A minibinder for an ArsR family regulator: a record of variants along helix 2 and helix 3

The target was an ArsR family transcriptional regulator from the Terrabacteria group, and the sequence used may be one domain of it. Proteins of this family are typically DNA-binding repressors, many of which respond to metal ions.

Target sequence: MTNFKCSLDILNECIPVFEMLKDRQRQQILVHLTEKGPLTVNEIVELSDLSRPAISHHLKLLLQSDLVTFNKIGTQRIYRAVLQPSILKLQELVDSLQRDL

The binder was a 77-residue minibinder made of helices.

Starting design: MSKSKKEILKEFSKKFEYEYIRQYGEYQDFDVEDVLDDAYDLAVDLAEELAEELEEELDEEEFEIADLAVQRFIRSR

Backbone model:
């Protein structure tokens, strides 16, 4: 028997995703990663108008919210988008709200 | 506290160099691109701490300080 989560709990788990997706620069980074596949940090900087530390900051935020991951090749980080867990969580929210309304 | 930007950069750069060497060992004079990702990741962490110490939001001024600190560290090696 699985425990029910209330819609408020599921919403709270989604809030970090919403906070990340509100920012235009983070939207653009995710679009690049989904369209072009994995990219080095330098490649992401070249696709953006932002400085390198600003890009590094956005990547850190996306990483902490599990929207991207990276592998190292040598000392270079190669980032990729990891959207499926967030998509599943958002679907869980939608399902819960439909049940409770 | 009214420190100049030059004083802040000097102190930030010393802290950055100390923390980088502590975490990654001495920078070796090789491919600059091989050290940039970890260096900027650390510099952004320190810029967040600086913004908190100054009771400011992290913004372009702290990013500029972080960028300059990384560039000076690499050129000094």
């Amino acid at each position: 028997m699985t425990n029910f989560k209330c819609s408020l709990d599921i919403l709270n788990e989604c809030i970090p995703v919403f906070e990340m997706l509100k920012d235009r620069q983070r939207q653009q980074i995710l679009v690049h990663l989904t369209e072009k596949g994995p990219l080095t940090v330098n490649e992401i900087v070249e696709l953006s108008d932002l400085s390198r530390p600003a890009i590094s900051h956005h990547l850190k935020l996306l990483l902490q919210s599990d929207l991207v991951t990276f592998n190292k090749i040598g000392t270079q980080r190669i980032y990729r988008a990891v959207l499926q867990p967030s998509i599943l969580k958002l679907q869980e929210l939608v399902d819960s709200l439909q049940r409770d309304l | 506290m009214s420190k100049s930007k030059k004083e802040i950069l000097k102190e930030f750069s010393k802290k950055f160099e100390y923390e980088y060497i502590r975490q990654y060992g001495e920078y070796q004079d090789f491919d600059v691109e091989d050290v940039l990702d970890d260096a900027y990741d650390l510099a952004v962490d320190l810029a967040e701490e600086l913004a908190e110490e100054l009771e400011e939001e992290l913004d372009e001024e702290e990013f500029e300080i972080a960028d300059l600190a990384v560039q000076r560290f690499i050129r000094s090696r």

Everything below about structure or binding came from computed models, not from experiments, so each effect should be read as a prediction.

In the starting model, the binder laid helix 2 across the target, with helix 3 alongside. The target offered a strongly basic surface: Arg52 and Lys60 on helices, Lys72 and Arg77 on strands. Helix 2 of the binder met it with acids. Asp37 formed a salt bridge with Arg52 and its side chain hydrogen-bonded to the backbone of Arg77; Asp38 paired with Lys72 and Arg77, Asp41 with Arg77, and Asp45 with Lys60. Between these charges lay a less polar patch, where the binder's Tyr40, Val44 and Phe63 rested against the target's Pro53 and its neighbours. At one end of the site, the backbone of Asp34 hydrogen-bonded to Thr75 in a target loop.

The first variant carried arginine in place of Tyr40, a helix 2 residue. The modelled interaction got weaker, and the starting design remained the parent sequence. Tyr40 had lain against the target's Arg52 and Pro53. With arginine there, the model did not settle on a reliable placement of the binder, so no new contacts can be described. A likely reason is the loss of the aromatic ring, which had offered a broad, mostly nonpolar surface to Pro53.

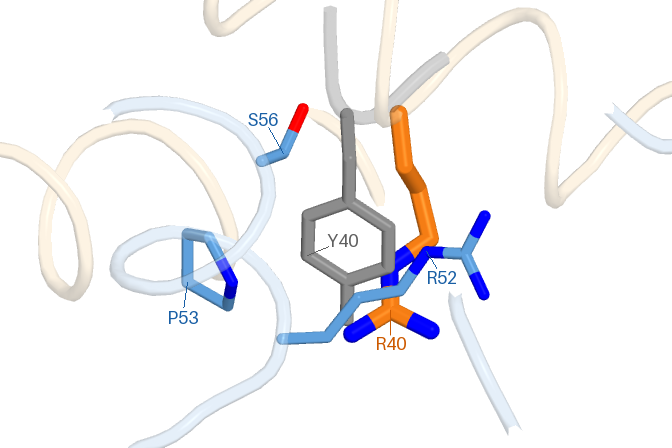
Arginine (orange) in place of the binder's Tyr40 (gray), with the target's Arg52, Pro53 and Ser56 in blue. The close-ups each come from a single predicted structure, whose polar contacts are dashed; a bond that most other predictions lack is treated as absent in the text.

The next variant had glutamate in place of Arg72, on helix 3. It was predicted to bind better, and it became the parent sequence. Neither the old side chain nor the new one held a steady contact with the target. The change seen at the interface was elsewhere: the binder's Glu48, already hydrogen-bonded to His57, now also formed a salt bridge with Lys60. Swapping a positive charge for a negative one may suit a target surface this basic, even from a distance, but the contacts do not prove it.

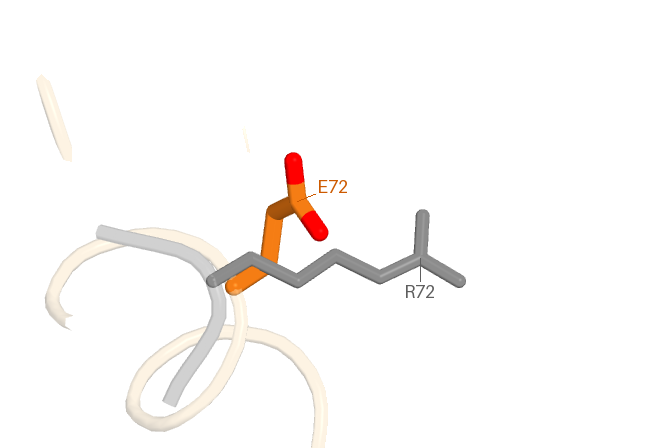
Glutamate in place of the binder's Arg72, with no target residue close enough to be drawn.

Position 40 was then changed again, with aspartate in place of Tyr40. Predicted affinity was much lower than for the parent sequence, which was kept. The tyrosine's contacts with Arg52 and Pro53 could not be shown to survive, because the binder's placement was no longer reliable. Aspartate could in principle have attracted the target's Arg52, so charge alone does not account for the drop. Like arginine, it lacks the aromatic ring, and that shared loss is the simpler inference.

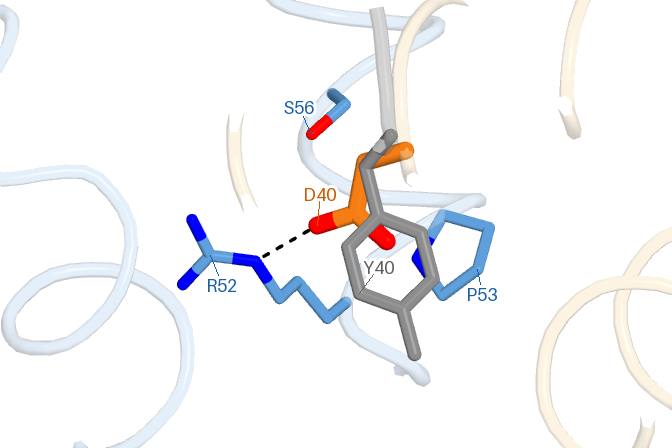
Aspartate in place of the binder's Tyr40, near the target's Arg52, Pro53 and Ser56.

Another variant combined three replacements: tyrosine in place of Phe16 and arginine in place of Glu17, both on helix 1, and valine in place of Ala66 on helix 3. It was predicted to bind far worse, and the parent sequence stood. Phe16 and Glu17 had made no steady contact with the target, while Ala66 had only grazed Pro53. The model gave no dependable arrangement for the variant. Since the three changes came together, the loss cannot be assigned to any one of them, and the earlier contacts do not explain its size.

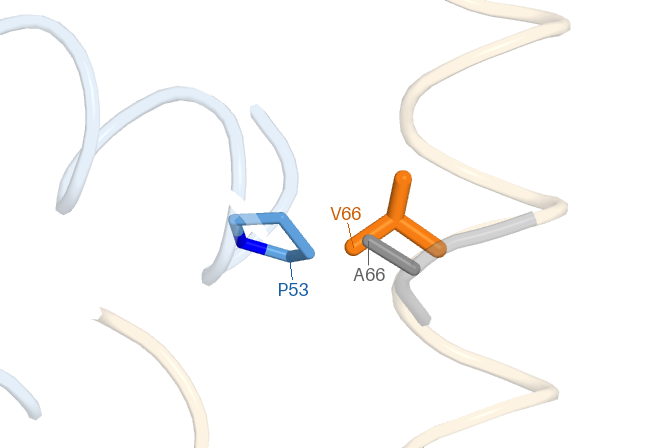
Valine in place of the binder's Ala66, beside the target's Pro53.

Tryptophan in place of Tyr40 came next, a replacement that kept an aromatic side chain. The modelled interaction was nevertheless much weaker, and the parent sequence was unchanged. Again the tyrosine's place against Arg52 and Pro53 was lost to view, with no trustworthy pose to replace it. Tryptophan is larger than tyrosine and lacks its hydroxyl group. Its bulk may have been a poor fit here, which would mean that an aromatic ring is not sufficient at this position.

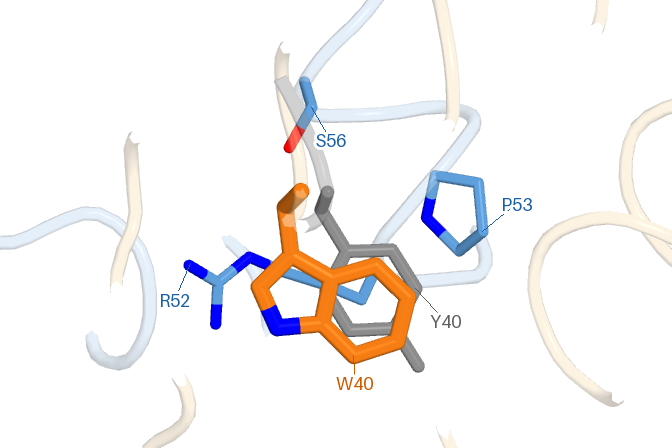
Tryptophan in place of the binder's Tyr40, with the target's Arg52, Pro53 and Ser56.

The following variant placed tyrosine in place of Val32, near the start of helix 2. Predicted affinity was essentially unchanged, so the parent sequence was retained. Valine had made no steady contact with the target, and neither did tyrosine. A residue that does not touch the partner before or after a change often has little effect, and that is the plainest reading here.

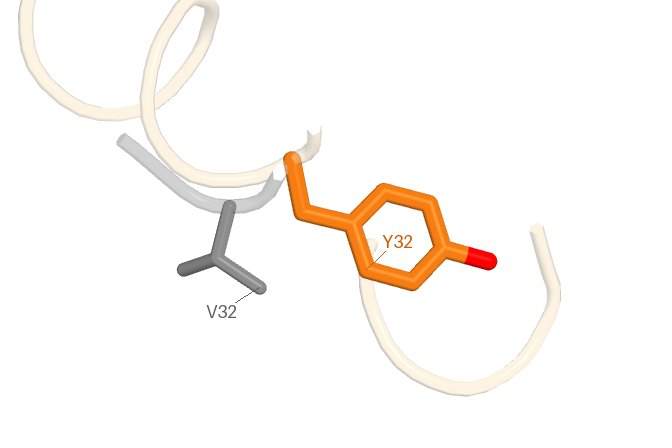
Tyrosine in place of the binder's Val32, with no target residue close enough to be drawn.

Three helix 2 positions were then altered together: glutamine in place of Val35, tyrosine in place of Asp37, and tyrosine in place of Asp41. This variant was predicted to bind far worse and was not carried forward. Val35 had made only marginal contact with Thr75. Asp37 had done much more, pairing with Arg52, reaching the backbone of Arg77 and lying against Val41, while Asp41 had paired with Arg77. No reliable pose emerged for the variant. Tyrosine is neutral at ordinary pH and cannot replace an acid in a salt bridge, so losing two negative charges beside basic residues probably contributed, though the share of each replacement is unknown.

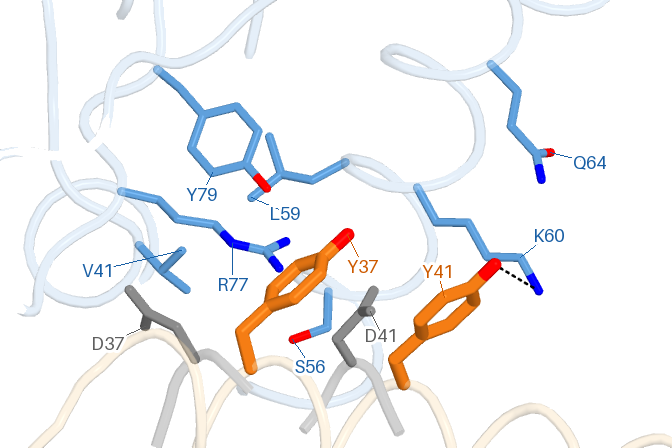
Tyrosine in place of the binder's Asp37 and Asp41, with the target's Val41, Ser56, Leu59, Lys60, Gln64, Arg77 and Tyr79.

A single change followed at the neighbouring position, asparagine in place of Asp38. The modelled interaction became much weaker, leaving the parent sequence in place. Asp38 had formed salt bridges with both Lys72 and Arg77 on the target's strands. Asparagine is close to aspartate in size but carries no charge, and the binder was no longer placed with confidence. Because size barely changed, the missing negative charge is the likely cause.

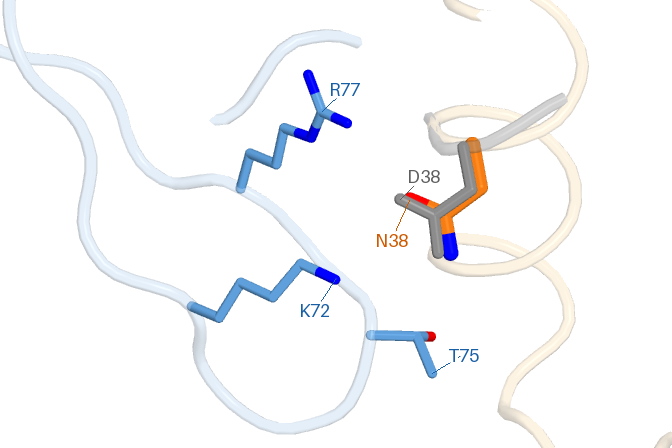
Asparagine in place of the binder's Asp38, the variant laid onto the earlier design's pose, with the target's Lys72, Thr75 and Arg77.

The next variant again changed a run of helix 2: leucine in place of Val35, glutamate in place of Leu36, and alanine in place of Asp37. Predicted affinity fell sharply, and the parent sequence was kept. Leu36 had rested against Arg52, and Asp37 had held its salt bridge to that same arginine as well as its hydrogen bond to the backbone of Arg77. The variant's pose was too uncertain to show what replaced them. Alanine can supply neither the charge nor the hydrogen bond of aspartate, which plausibly hurt, but the three effects cannot be separated.

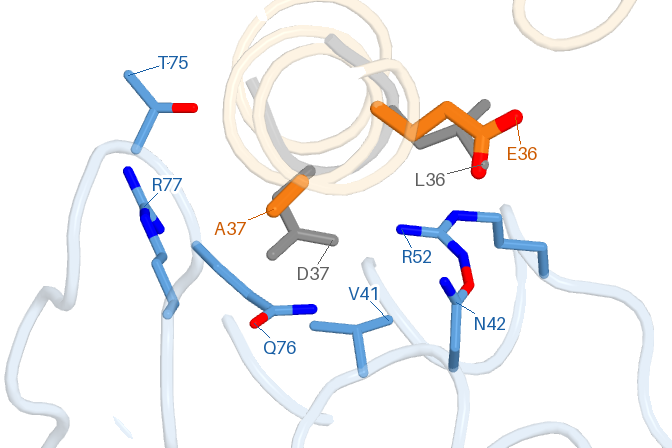
Glutamate in place of the binder's Leu36 and alanine in place of Asp37, with the target's Val41, Asn42, Arg52, Thr75, Gln76 and Arg77.

On helix 3, glycine was put in place of Asp67. This was predicted to bind much worse, so the parent sequence stayed as it was. Asp67 had lain against the target's Pro53, and no confident arrangement was found once it was gone. Glycine has no side chain to fill that space, and it also tends to make helices more flexible. Either effect could be behind the result, and the model does not distinguish them.

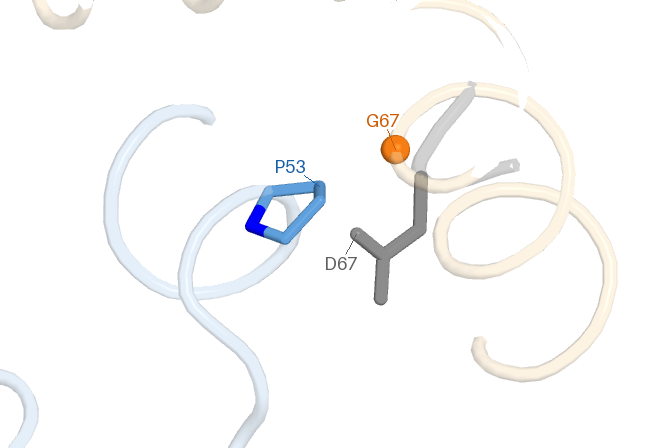
Glycine in place of the binder's Asp67, beside the target's Pro53.

A further variant joined three replacements: glutamate in place of Asp38, leucine in place of Ile65, and valine in place of Ala66. It was predicted to bind better and became the new parent sequence. Glu38 kept the salt bridges to Lys72 and Arg77, as expected for a side chain that is longer but still acidic. Residue 65 touched nothing on the target before or after. Val66 now lay against Pro53, where alanine had made only slight contact. Elsewhere, Glu60 came to rest on Leu50, while Asp41 kept its salt bridge with Arg77 but lost its packing there, and Leu58 moved off His57. The larger nonpolar surface of valine may have helped, but the gain belongs to the set.

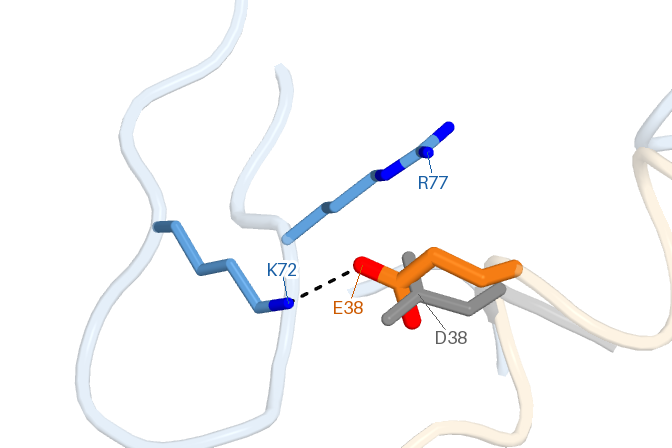
Glutamate in place of the binder's Asp38, with the target's Lys72 and Arg77.

Aspartate in place of Tyr40 was then tried in this new parent sequence. Predicted affinity was again far lower, and the replacement was dropped. The tyrosine still lay against Arg52 and Pro53 in the parent, and the variant once more lacked a reliable pose. The changed surroundings on helix 3 had not made a small acid acceptable in place of the aromatic side chain.

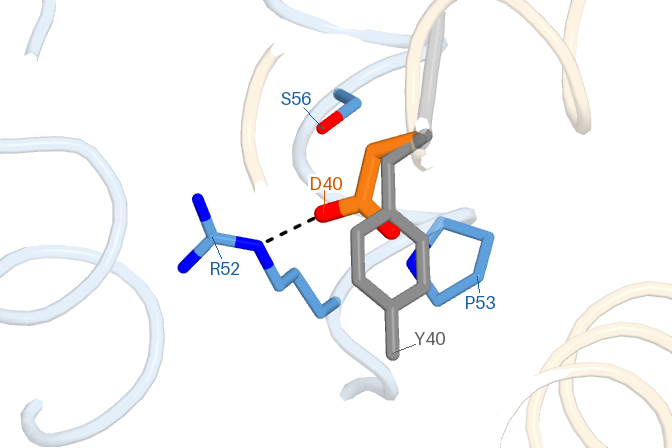
Aspartate in place of Tyr40 in the updated binder, near the target's Arg52, Pro53 and Ser56.

Next, aspartate stood in place of Glu61 on helix 3. The modelled interaction was about as strong as before, and the parent sequence was not changed. Neither side chain had a steady contact with the target. The replacement also preserved the negative charge, so little difference would be expected.

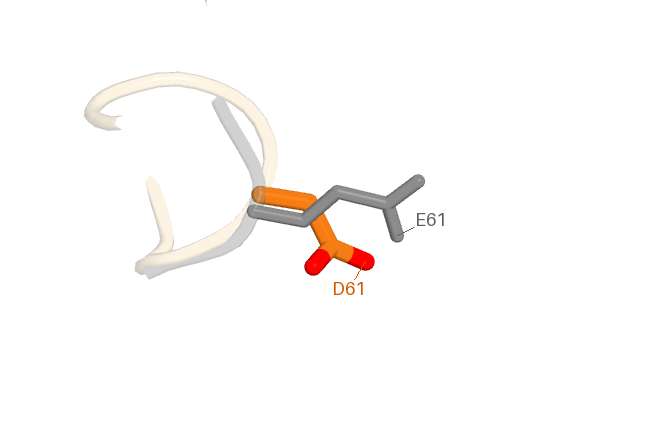
Aspartate in place of the binder's Glu61, with no target residue close enough to be drawn.

Lysine in place of Glu11, on helix 1, was a larger chemical change, reversing the charge. Even so, predicted affinity stayed level, and the parent sequence was kept. Position 11 made no steady contact with the target in either form. Its separation from the interface probably explains why the reversal mattered so little.

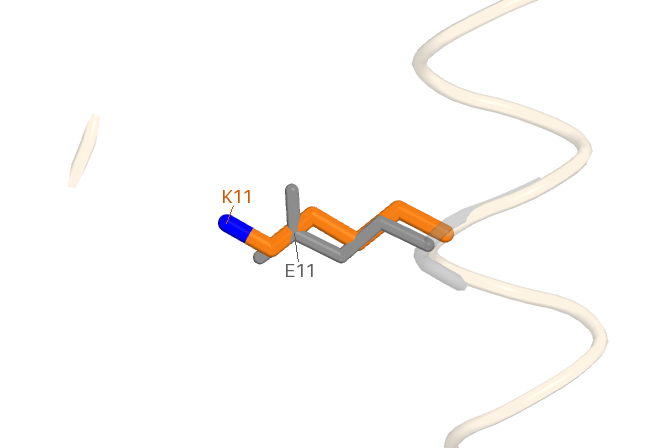
Lysine in place of the binder's Glu11, with no target residue close enough to be drawn.

Tryptophan in place of Tyr40 was also repeated in the updated parent sequence. It was predicted to bind worse, and the tyrosine was retained. This time the pose was clear enough to read: tryptophan still lay against Arg52 and Pro53. Around it, however, Leu36 shifted from Arg52 to Thr75, Asp34 lost its packing on Thr75, and Asp37 gained contact with Gln76 and a backbone-to-backbone hydrogen bond with Thr75. The bulkier ring may have disturbed its neighbours while keeping its own contacts.

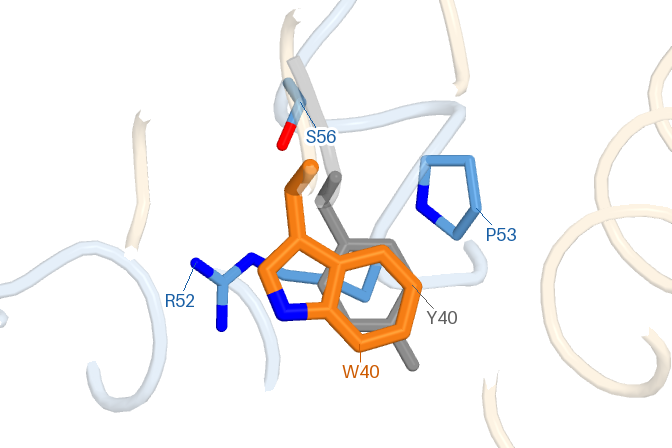
Tryptophan in place of Tyr40 in the updated binder, with the target's Arg52, Pro53 and Ser56.

Another variant had threonine in place of Val44, in the nonpolar part of helix 2. The modelled interaction was much weaker, and the parent sequence remained. Val44 had rested against Pro53 and His57; with threonine, the binder's placement became unreliable. The two side chains are similar in size, so the added polarity of threonine's hydroxyl is the likelier problem.

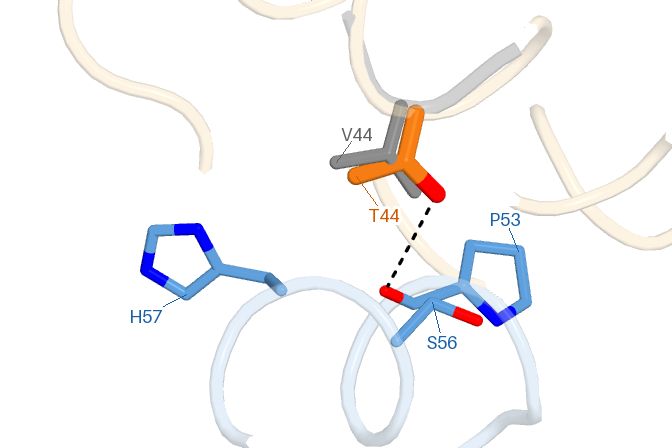
Threonine in place of the binder's Val44, with the target's Pro53, Ser56 and His57.

The last variant placed tyrosine in place of Glu62 on helix 3. It was predicted to bind far better than the parent sequence and replaced it. Yet neither glutamate nor tyrosine made a steady contact with the target. The gain recorded at the interface was Val44 reaching Ser56 as well as Pro53 and His57. That modest change does not explain so large an effect, and the cause is left open.

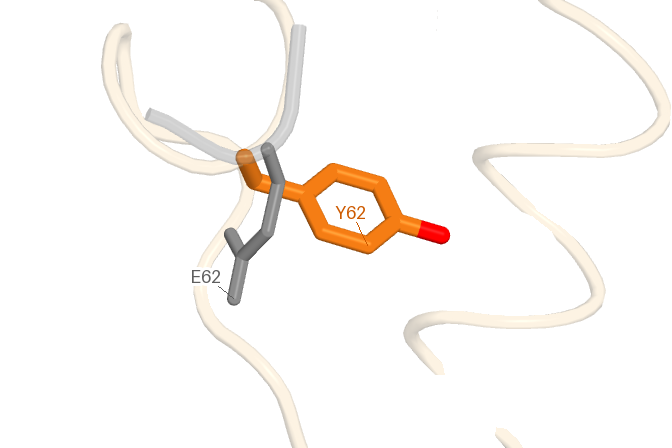
Tyrosine in place of the binder's Glu62, with no target residue close enough to be drawn.

This last variant was the best design overall, predicted to bind far better than the starting design. It differed from the start by Glu38, Tyr62, Leu65, Val66 and Glu72.

Final design: MSKSKKEILKEFSKKFEYEYIRQYGEYQDFDVEDVLDEAYDLAVDLAEELAEELEEELDEEYFELVDLAVQEFIRSR

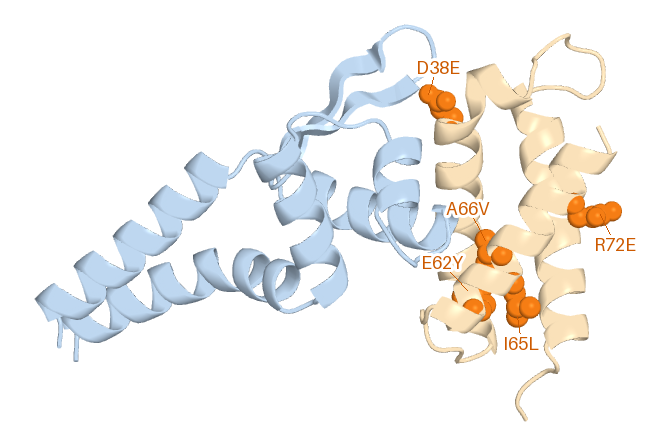
The whole final complex, with the target in pale blue, the binder in pale orange, and the side chains that differ from the start as orange spheres.

Taken together, the predictions favored a binder whose helix 2 presented acids to the target's basic residues. Position 38 gave the clearest evidence: aspartate and glutamate both bridged Lys72 and Arg77, whereas neutral asparagine was much worse. Asp37 and Asp41 appeared to matter in the same way, but they were changed only alongside other residues. Asp45 and Glu48, which faced Lys60 in the final model, were never tested directly.

Amid those charges, the site around Pro53 favored well-fitted, largely nonpolar side chains. Tyrosine was preferred at position 40 over arginine, aspartate and tryptophan, so both losing the ring and enlarging it were best avoided. Valine was preferred to threonine at position 44. Phe63 lay against Pro53, Ala54 and His57 throughout the accepted designs but was not varied. Position 67 favored aspartate over glycine. Valine at position 66 remained uncertain, since it appeared in one much weaker combination and one stronger one.

Away from the contact surface, changes at positions 11, 32 and 61 made little difference, but those at 72 and 62 were predicted to help. Distance from the target was therefore no guarantee of neutrality, and such positions merited testing once the acidic and nonpolar contacts were secured.